# Fitting a minibinder to a prophage protein

The binder covers a mostly helical surface on a prophage protein from Enterobacteriaceae. Nonpolar side chains fill the middle of this surface, while charged residues and loops line its edges.

The target sequence, which may be one domain of the protein, is: MRDDRFNSLKQEFSGVPDDAADALSSISEIMRVAFFFLCTDERRDTGLNILDIAANYADFVTEAVLRKTTDGD

The starting binder, 74 residues long, is: PRSRRERRVERILRRLERMIDELERRGRRSYARLARRIVGALEGAEAEGPLSRAEVAGVLRFRAYVERLLERAQ

Predicted starting complex, target first:
Amino acid sequence: MRDDRFNSLKQEFSGVPDDAADALSSISEIMRVAFFFLCTDERRDTGLNILDIAANYADFVTEAVLRKTTDGD
Amino acid sequence: PRSRRERRVERILRRLERMIDELERRGRRSYARLARRIVGALEGAEAEGPLSRAEVAGVLRFRAYVERLLERAQ
């Protein structure tokens, strides 16, 4: 399966903390960095790139939490 | 030749690389990988042209974030 986007997220964020508190802290800081670049049209692509990293990290953490809930007894 | 601001940004990015290397040495390899992706985006923006003062503030905020990661990694 070359289209498995979740496996891509796992590979990209393998070993990155999936604890919600630590992940939210890191996501918050990355989003604030992106904001500085989203303030102008000249750097919109840079800001969107950085924001996309934060969003993908949030997606990874969300899936990790859901898997623990589903797999847990 | 590069401007004074451009040389300052380059020094900050080099310092960031050293801090990220130290983060990896302290066993936070996953955080180091994440931080390198952000630095790559910042370097891409610099390659397109000089950063504004607001954009430099973003670079400095990211440096402060990496500094905090290092402090927690001790």

The binder's second helix runs from the target loop around G15, across target I30, I53 and I50, to target R43. The chain then turns, and its third helix passes back over target F37, F36, V33 and E29.

All structures and binding outcomes here are computed, and none has been measured. Each step makes two edits to the running best, which at first is the starting binder. Residues belong to the binder unless identified as the target's.

## The two helices and their connecting loop

Step 1 makes L34K and R61W. I'd call the pair a heavy loser for predicted binding. In the starting design, L34 rests against target I30, and R61 forms a salt bridge with target E29 while lying against target R32 and F36. The variant cannot be placed reliably on the target, so its contacts are unknown. A charge in a nonpolar contact and a bulky ring in place of a salt bridge are both plausible causes.

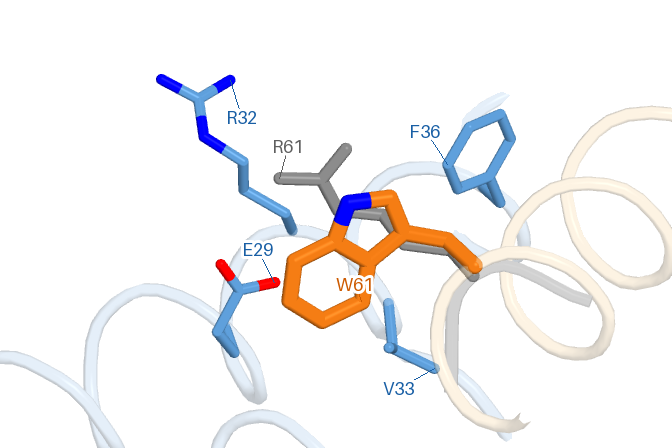
R61W, laid onto the earlier pose near target E29, R32, V33 and F36, with the old side chain gray, the new one orange and target residues blue. Each close-up shows one of several predicted models, with close polar atoms joined by dashes; a bond that most other predictions lack is treated as absent in the text.

Step 2 makes A45L and P50S. The complex is predicted to be much looser than with the running best. A45 and P50 both make backbone hydrogen bonds to target R43, and A45 also fits against target R43 and T46. No dependable arrangement emerges for the variant. Leucine may crowd this corner, or the loop may lose its shape without proline.

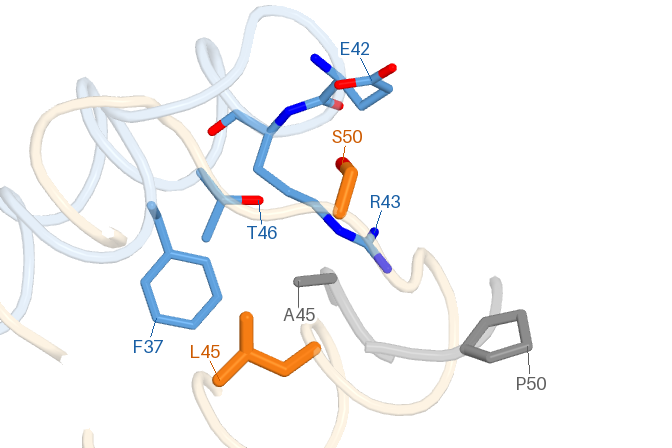
A45L and P50S, laid onto the earlier pose beside target F37, E42, R43 and T46.

Step 3 makes G40R and A57R. Modelled binding is improved, and both edits are carried forward. Position 40 has no lasting target contact before or after, while R57 lies against target F36 as the alanine did. The contacts therefore do not explain the gain, although arginine may cover more of the ring, and replacing glycine may steady the second helix.

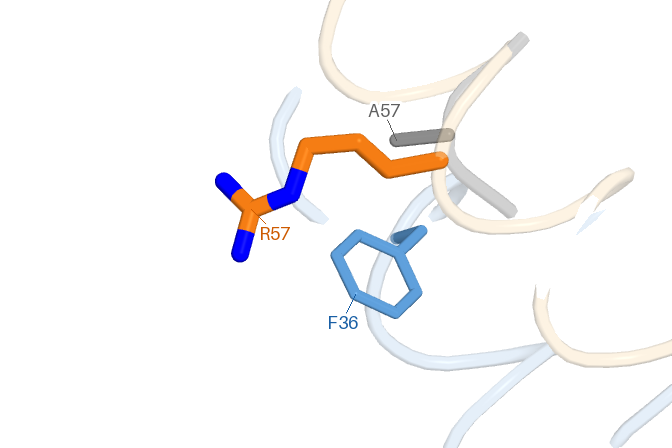
A57R beside target F36.

Step 4 makes P50D and A54I. The pair is expected to be strongly detrimental to binding. Beforehand, the P50 backbone bonds to target R43 and A54 just grazes target F36; afterward, the binder has no reliable placement. Proline is lost here as in step 2, suggesting that its rigidity helps the loop, but each loss comes with another edit.

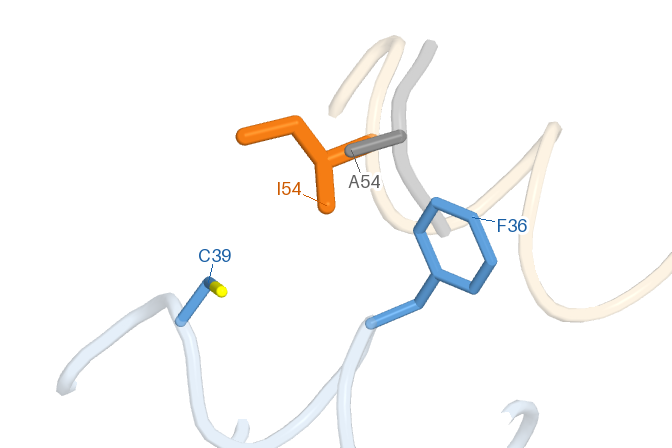
A54I beside target F36 and C39.

Step 5 makes R61K and Y65W. The substitutions reduce predicted affinity. K61 keeps the salt bridge to target E29 and touches target R32 and V33. W65 still lies against target S26 and E29 and reaches target I30, but the hydrogen bond from Y65 to target S26 is gone. The tyrosine hydroxyl may be worth more here than a larger ring.

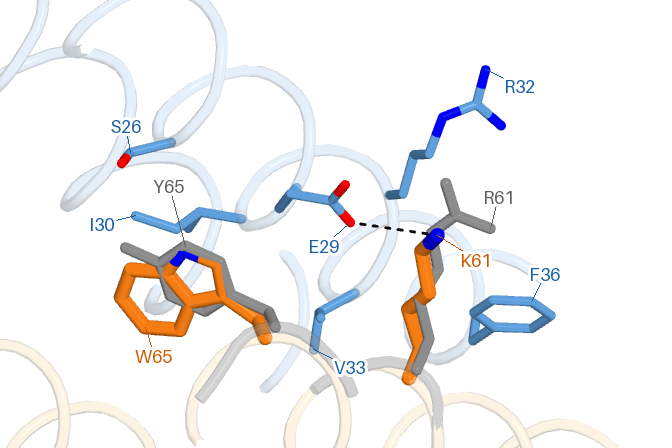
R61K and Y65W among target S26, E29, I30, R32 and V33.

Step 6 makes L34S and R61K. I'd call this a loser by a wide margin in predicted binding. In the running best, L34 nestles among target I30, I53 and Y57, and R61 pairs with target E29. The variant yields no trustworthy complex. Since K61 allowed one in step 5, suspicion falls on serine, which is small and polar for such a hydrophobic site.

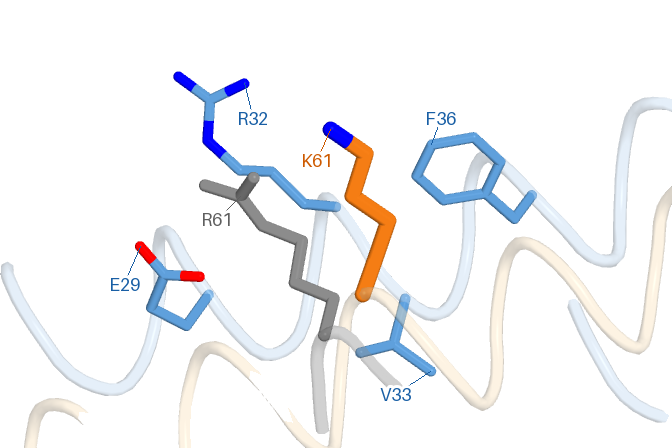
R61K near target E29, R32, V33 and F36.

## The edges of the interface

Step 7 makes S30G and A54I. The complex is predicted to be much tighter, and this design becomes the running best. S30 had hydrogen-bonded to the backbone of target S14 and rested on target G15, whereas G30 only brushes that loop. I54 turns a glancing contact into packing against target F36 and C39. Elsewhere, R37 gains packing against target E12, and L34 loses it with target I53.

The larger nonpolar contact at position 54 is an attractive explanation, though glycine may also let the helix settle differently. Because A54I is accommodated here, P50D becomes the likelier problem in step 4.

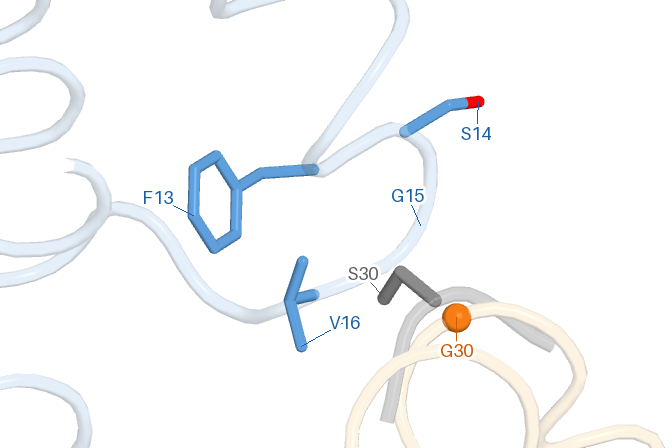
S30G beside target F13, S14, G15 and V16.

Step 8 makes A45V and R68H. Computed binding is roughly preserved, and the running best stays. V45 keeps the backbone bond and packing with target R43 but loses target T46, while H68 gives up the salt bridge to target E29. New contacts from L42, L51 and E55 to target I50, R43 and T40, respectively, may compensate, or the bridge may contribute little.

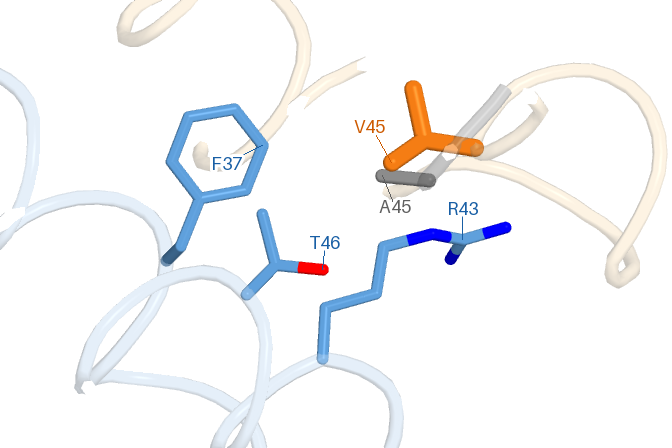
A45V near target F37, R43 and T46.

Step 9 makes G30Y and E48Y. Relative to the running best, the pair is predicted to be highly detrimental to binding. G30 had only skimmed target S14, G15 and V16, and E48 had lightly touched target R43. The variant's position is uncertain. A light contact need not mean spare room, and a ring at position 30 could collide with the target loop.

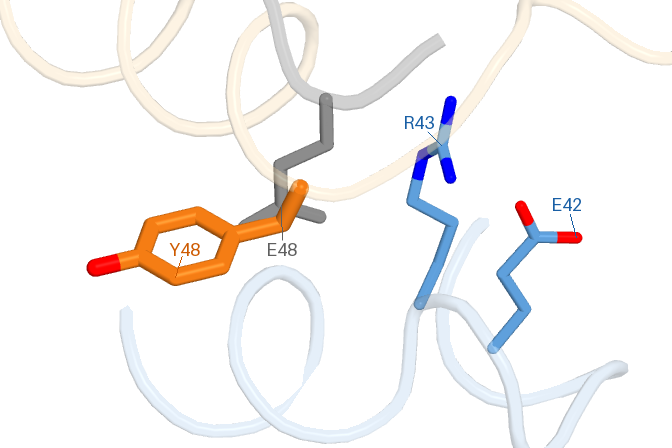
E48Y, laid onto the earlier pose beside target E42 and R43.

Step 10 makes R61H and R68Q. The substitutions are about neutral for predicted affinity and are not kept. Both salt bridges to target E29 disappear: H61 makes a hydrogen bond instead, and Q68 scarcely reaches it. H61 still lies against target R32, V33 and F36, without placing arginine's positive charge beside target R32. Relief of that repulsion may offset the lost attraction.

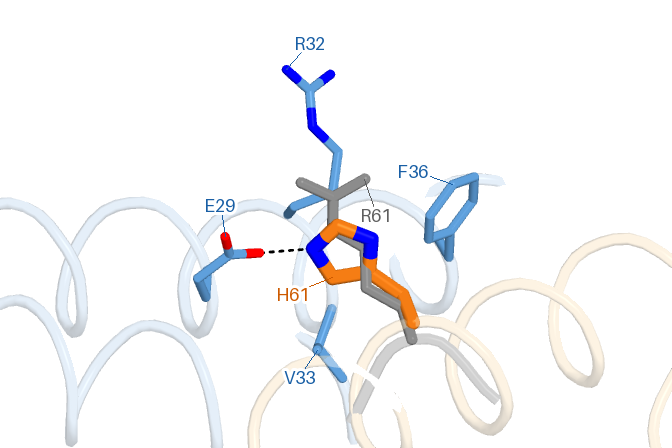
R61H among target E29, R32, V33 and F36.

Step 11 makes A45K and F62L. I'd call the pair neutral for modelled binding, and neither edit is retained. K45 loses alanine's contacts with target R43 and T46, while L51 and E55 gain packing against target R43 and T40, respectively. L62 covers target V33 as phenylalanine did, which suggests that this contact does not require an aromatic ring.

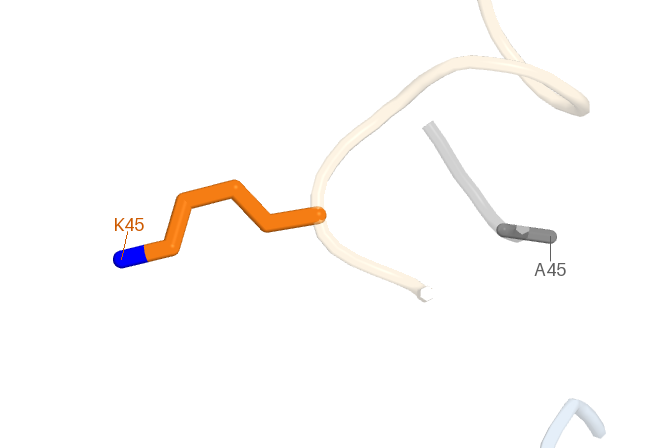
A45K, with the old binder laid onto the new pose and no target residue near enough to draw.

## The nonpolar center and neighboring loops

Step 12 makes I38E and G58L. The complex is expected to be far looser than with the running best. I38 had packed between target I30 and I50, and G58 had lain just within reach of target V33, F36 and F37. The variant has no convincing fit. Glutamate would probably bury an unpaired charge, and leucine could wedge apart surfaces that glycine lets approach.

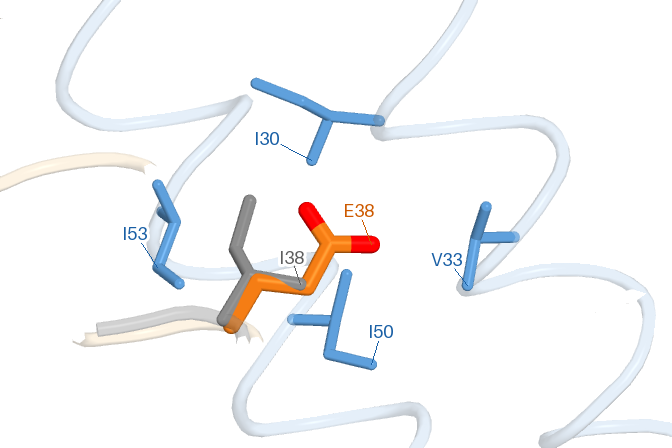
I38E among target I30, V33, I50 and I53.

Step 13 makes L42M and R68F. Predicted binding is impaired. M42 touches target F37 as leucine did, while F68 loses the bridge to target E29 and finds no steady partner. Steps 8 and 10 tolerate losing that bridge, so the cost more plausibly comes from methionine's flexibility or from a nonpolar ring left without a contact.

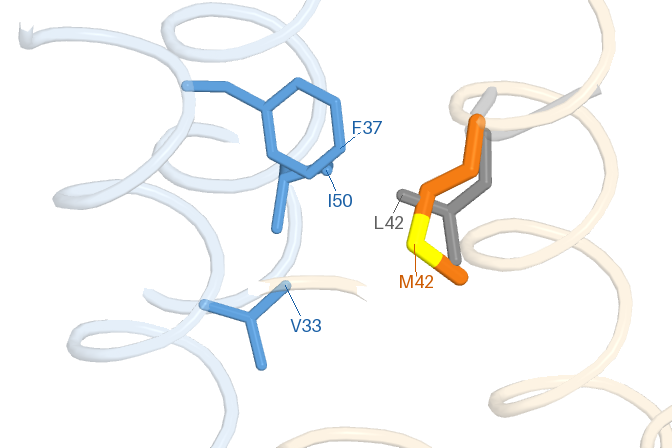
L42M near target V33, F37 and I50.

Step 14 makes A45Q and E48Y. The pair is computed to be detrimental to binding. Q45 retains the contacts with target R43 and trades packing against target T46 for a hydrogen bond. Y48, like the glutamate, only grazes target R43. However, A41 loses target I50 and I54 loses target C39, so the new bond may come at the expense of nonpolar packing. The milder loss with Y48 here also points toward G30Y in step 9.

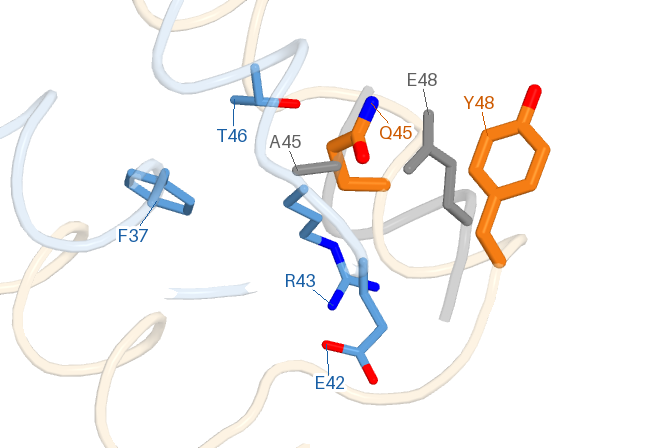
A45Q and E48Y beside target F37, E42, R43 and T46.

Step 15 makes R33G and L51I. The substitutions lower modelled affinity. G33 loses arginine's hydrogen bond to the backbone of target S14 and may also weaken the helix. L51 had brushed target F37 and R43, whereas I51 brushes only the latter, and A45 no longer packs against target R43. Either edit could account for the decline.

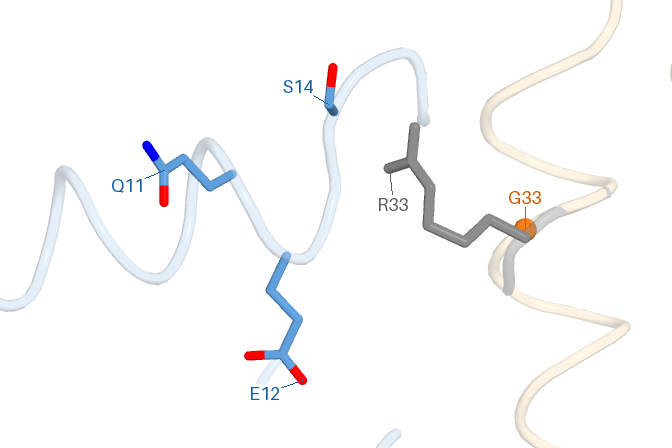
R33G beside target Q11, E12 and S14.

Step 16 makes G30H and E55Y. I'd call this a severe loss for predicted binding. E55 had formed a salt bridge with target R43, hydrogen-bonded to target T40 and packed against target F37. No reliable complex is found for the variant. Tyrosine cannot supply glutamate's charge, and histidine may crowd the target loop that G30 skims, so both edits are suspect.

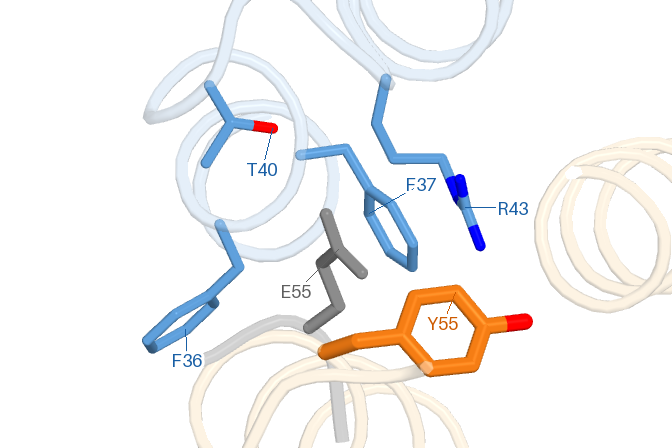
E55Y, laid onto the earlier pose among target F36, F37, T40 and R43.

## The helical face around target E29 and I50

Step 17 makes L51V and R61L. The complex is predicted to be looser than with the running best. L61 keeps contact with target R32 and V33 but loses target E29 and F36. V51 loses leucine's light touch on target F37. The P50 backbone bond to target R43 and the I54 contact with target C39 also vanish, so a shifted loop may matter as much as the missing polar group at position 61.

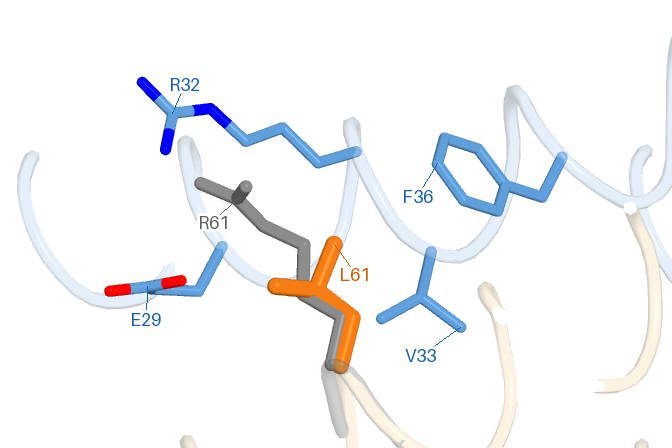
R61L near target E29, R32, V33 and F36.

Step 18 makes L34F and Y65L. Computed binding is greatly impaired. L34 had touched target F13, V16, I30 and Y57; F34 keeps target V16 and I30 and adds target I53, but loses both aromatic partners. L65 lies against target E29 and I30 without the hydrogen bond to target S26. R37 and A41 also lose packing, suggesting that the larger ring may displace the second helix.

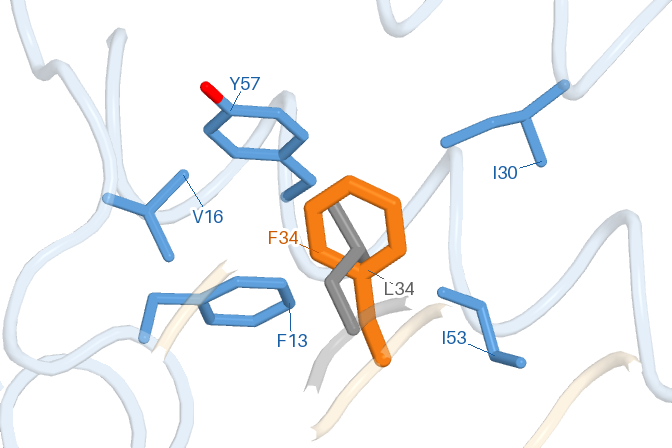
L34F among target F13, V16, I30, I53 and Y57.

Step 19 makes A41L and R61Q. The pair is expected to be beneficial for binding, and both edits are kept. L41 extends alanine's contact with target I50 to target N49. Q61 replaces the salt bridge to target E29 with a hydrogen bond, retains packing against target R32, V33 and F36, and removes the like charge beside target R32. A similar exchange was part of a neutral pair in step 10, which hints that L41 contributes, though neither edit is tested alone.

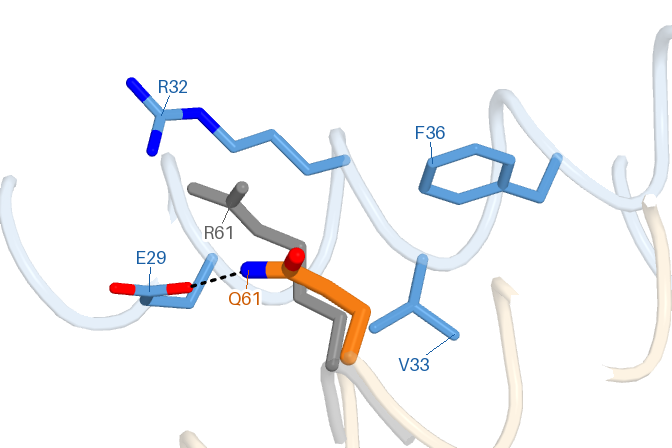
R61Q among target E29, R32, V33 and F36.

## The whole interface

The design from step 19 is the overall best and is predicted to bind far better than the start. It carries S30G, G40R, A41L, A54I, A57R and R61Q.

Its sequence is: PRSRRERRVERILRRLERMIDELERRGRRGYARLARRIVRLLEGAEAEGPLSRIEVRGVLQFRAYVERLLERAQ

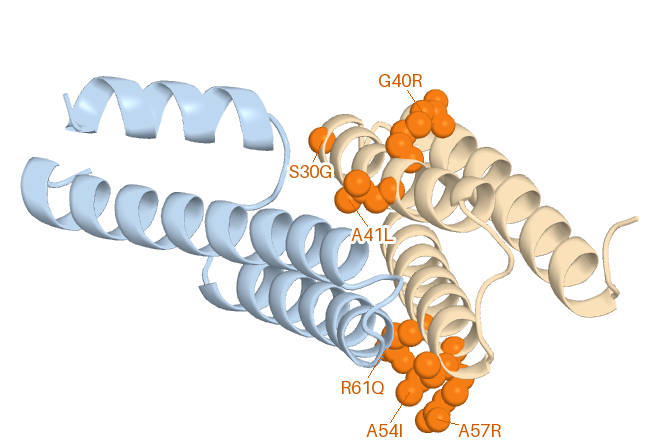
The final complex, with the target pale blue, the binder pale orange and side chains that differ from the start shown as orange spheres.

Because the edits come in pairs, preferences at single positions remain inferences. The predictions favor a closely fitted aliphatic core: L34 and I38 against target I30, L41 against target N49 and I50, L42 against target F37, and I54 against target F36 and C39. R57 also covers target F36, and either phenylalanine or leucine at position 62 appears to suit target V33.

Around this core, they favor specific polar partners. E55 and the backbone around P50 hold target R43, R37 pairs with target E12, and Y65 bonds to target S26. Position 61 appears well served by an uncharged side chain that can hydrogen-bond to target E29, while the salt bridge from position 68 seems dispensable.

The predictions favor keeping positions 30 and 58 small and retaining R33, P50 and L51. They argue against charged or small polar residues in the core, an aromatic ring at position 34, and replacing the polar groups of E55 or Y65 with more nonpolar surface.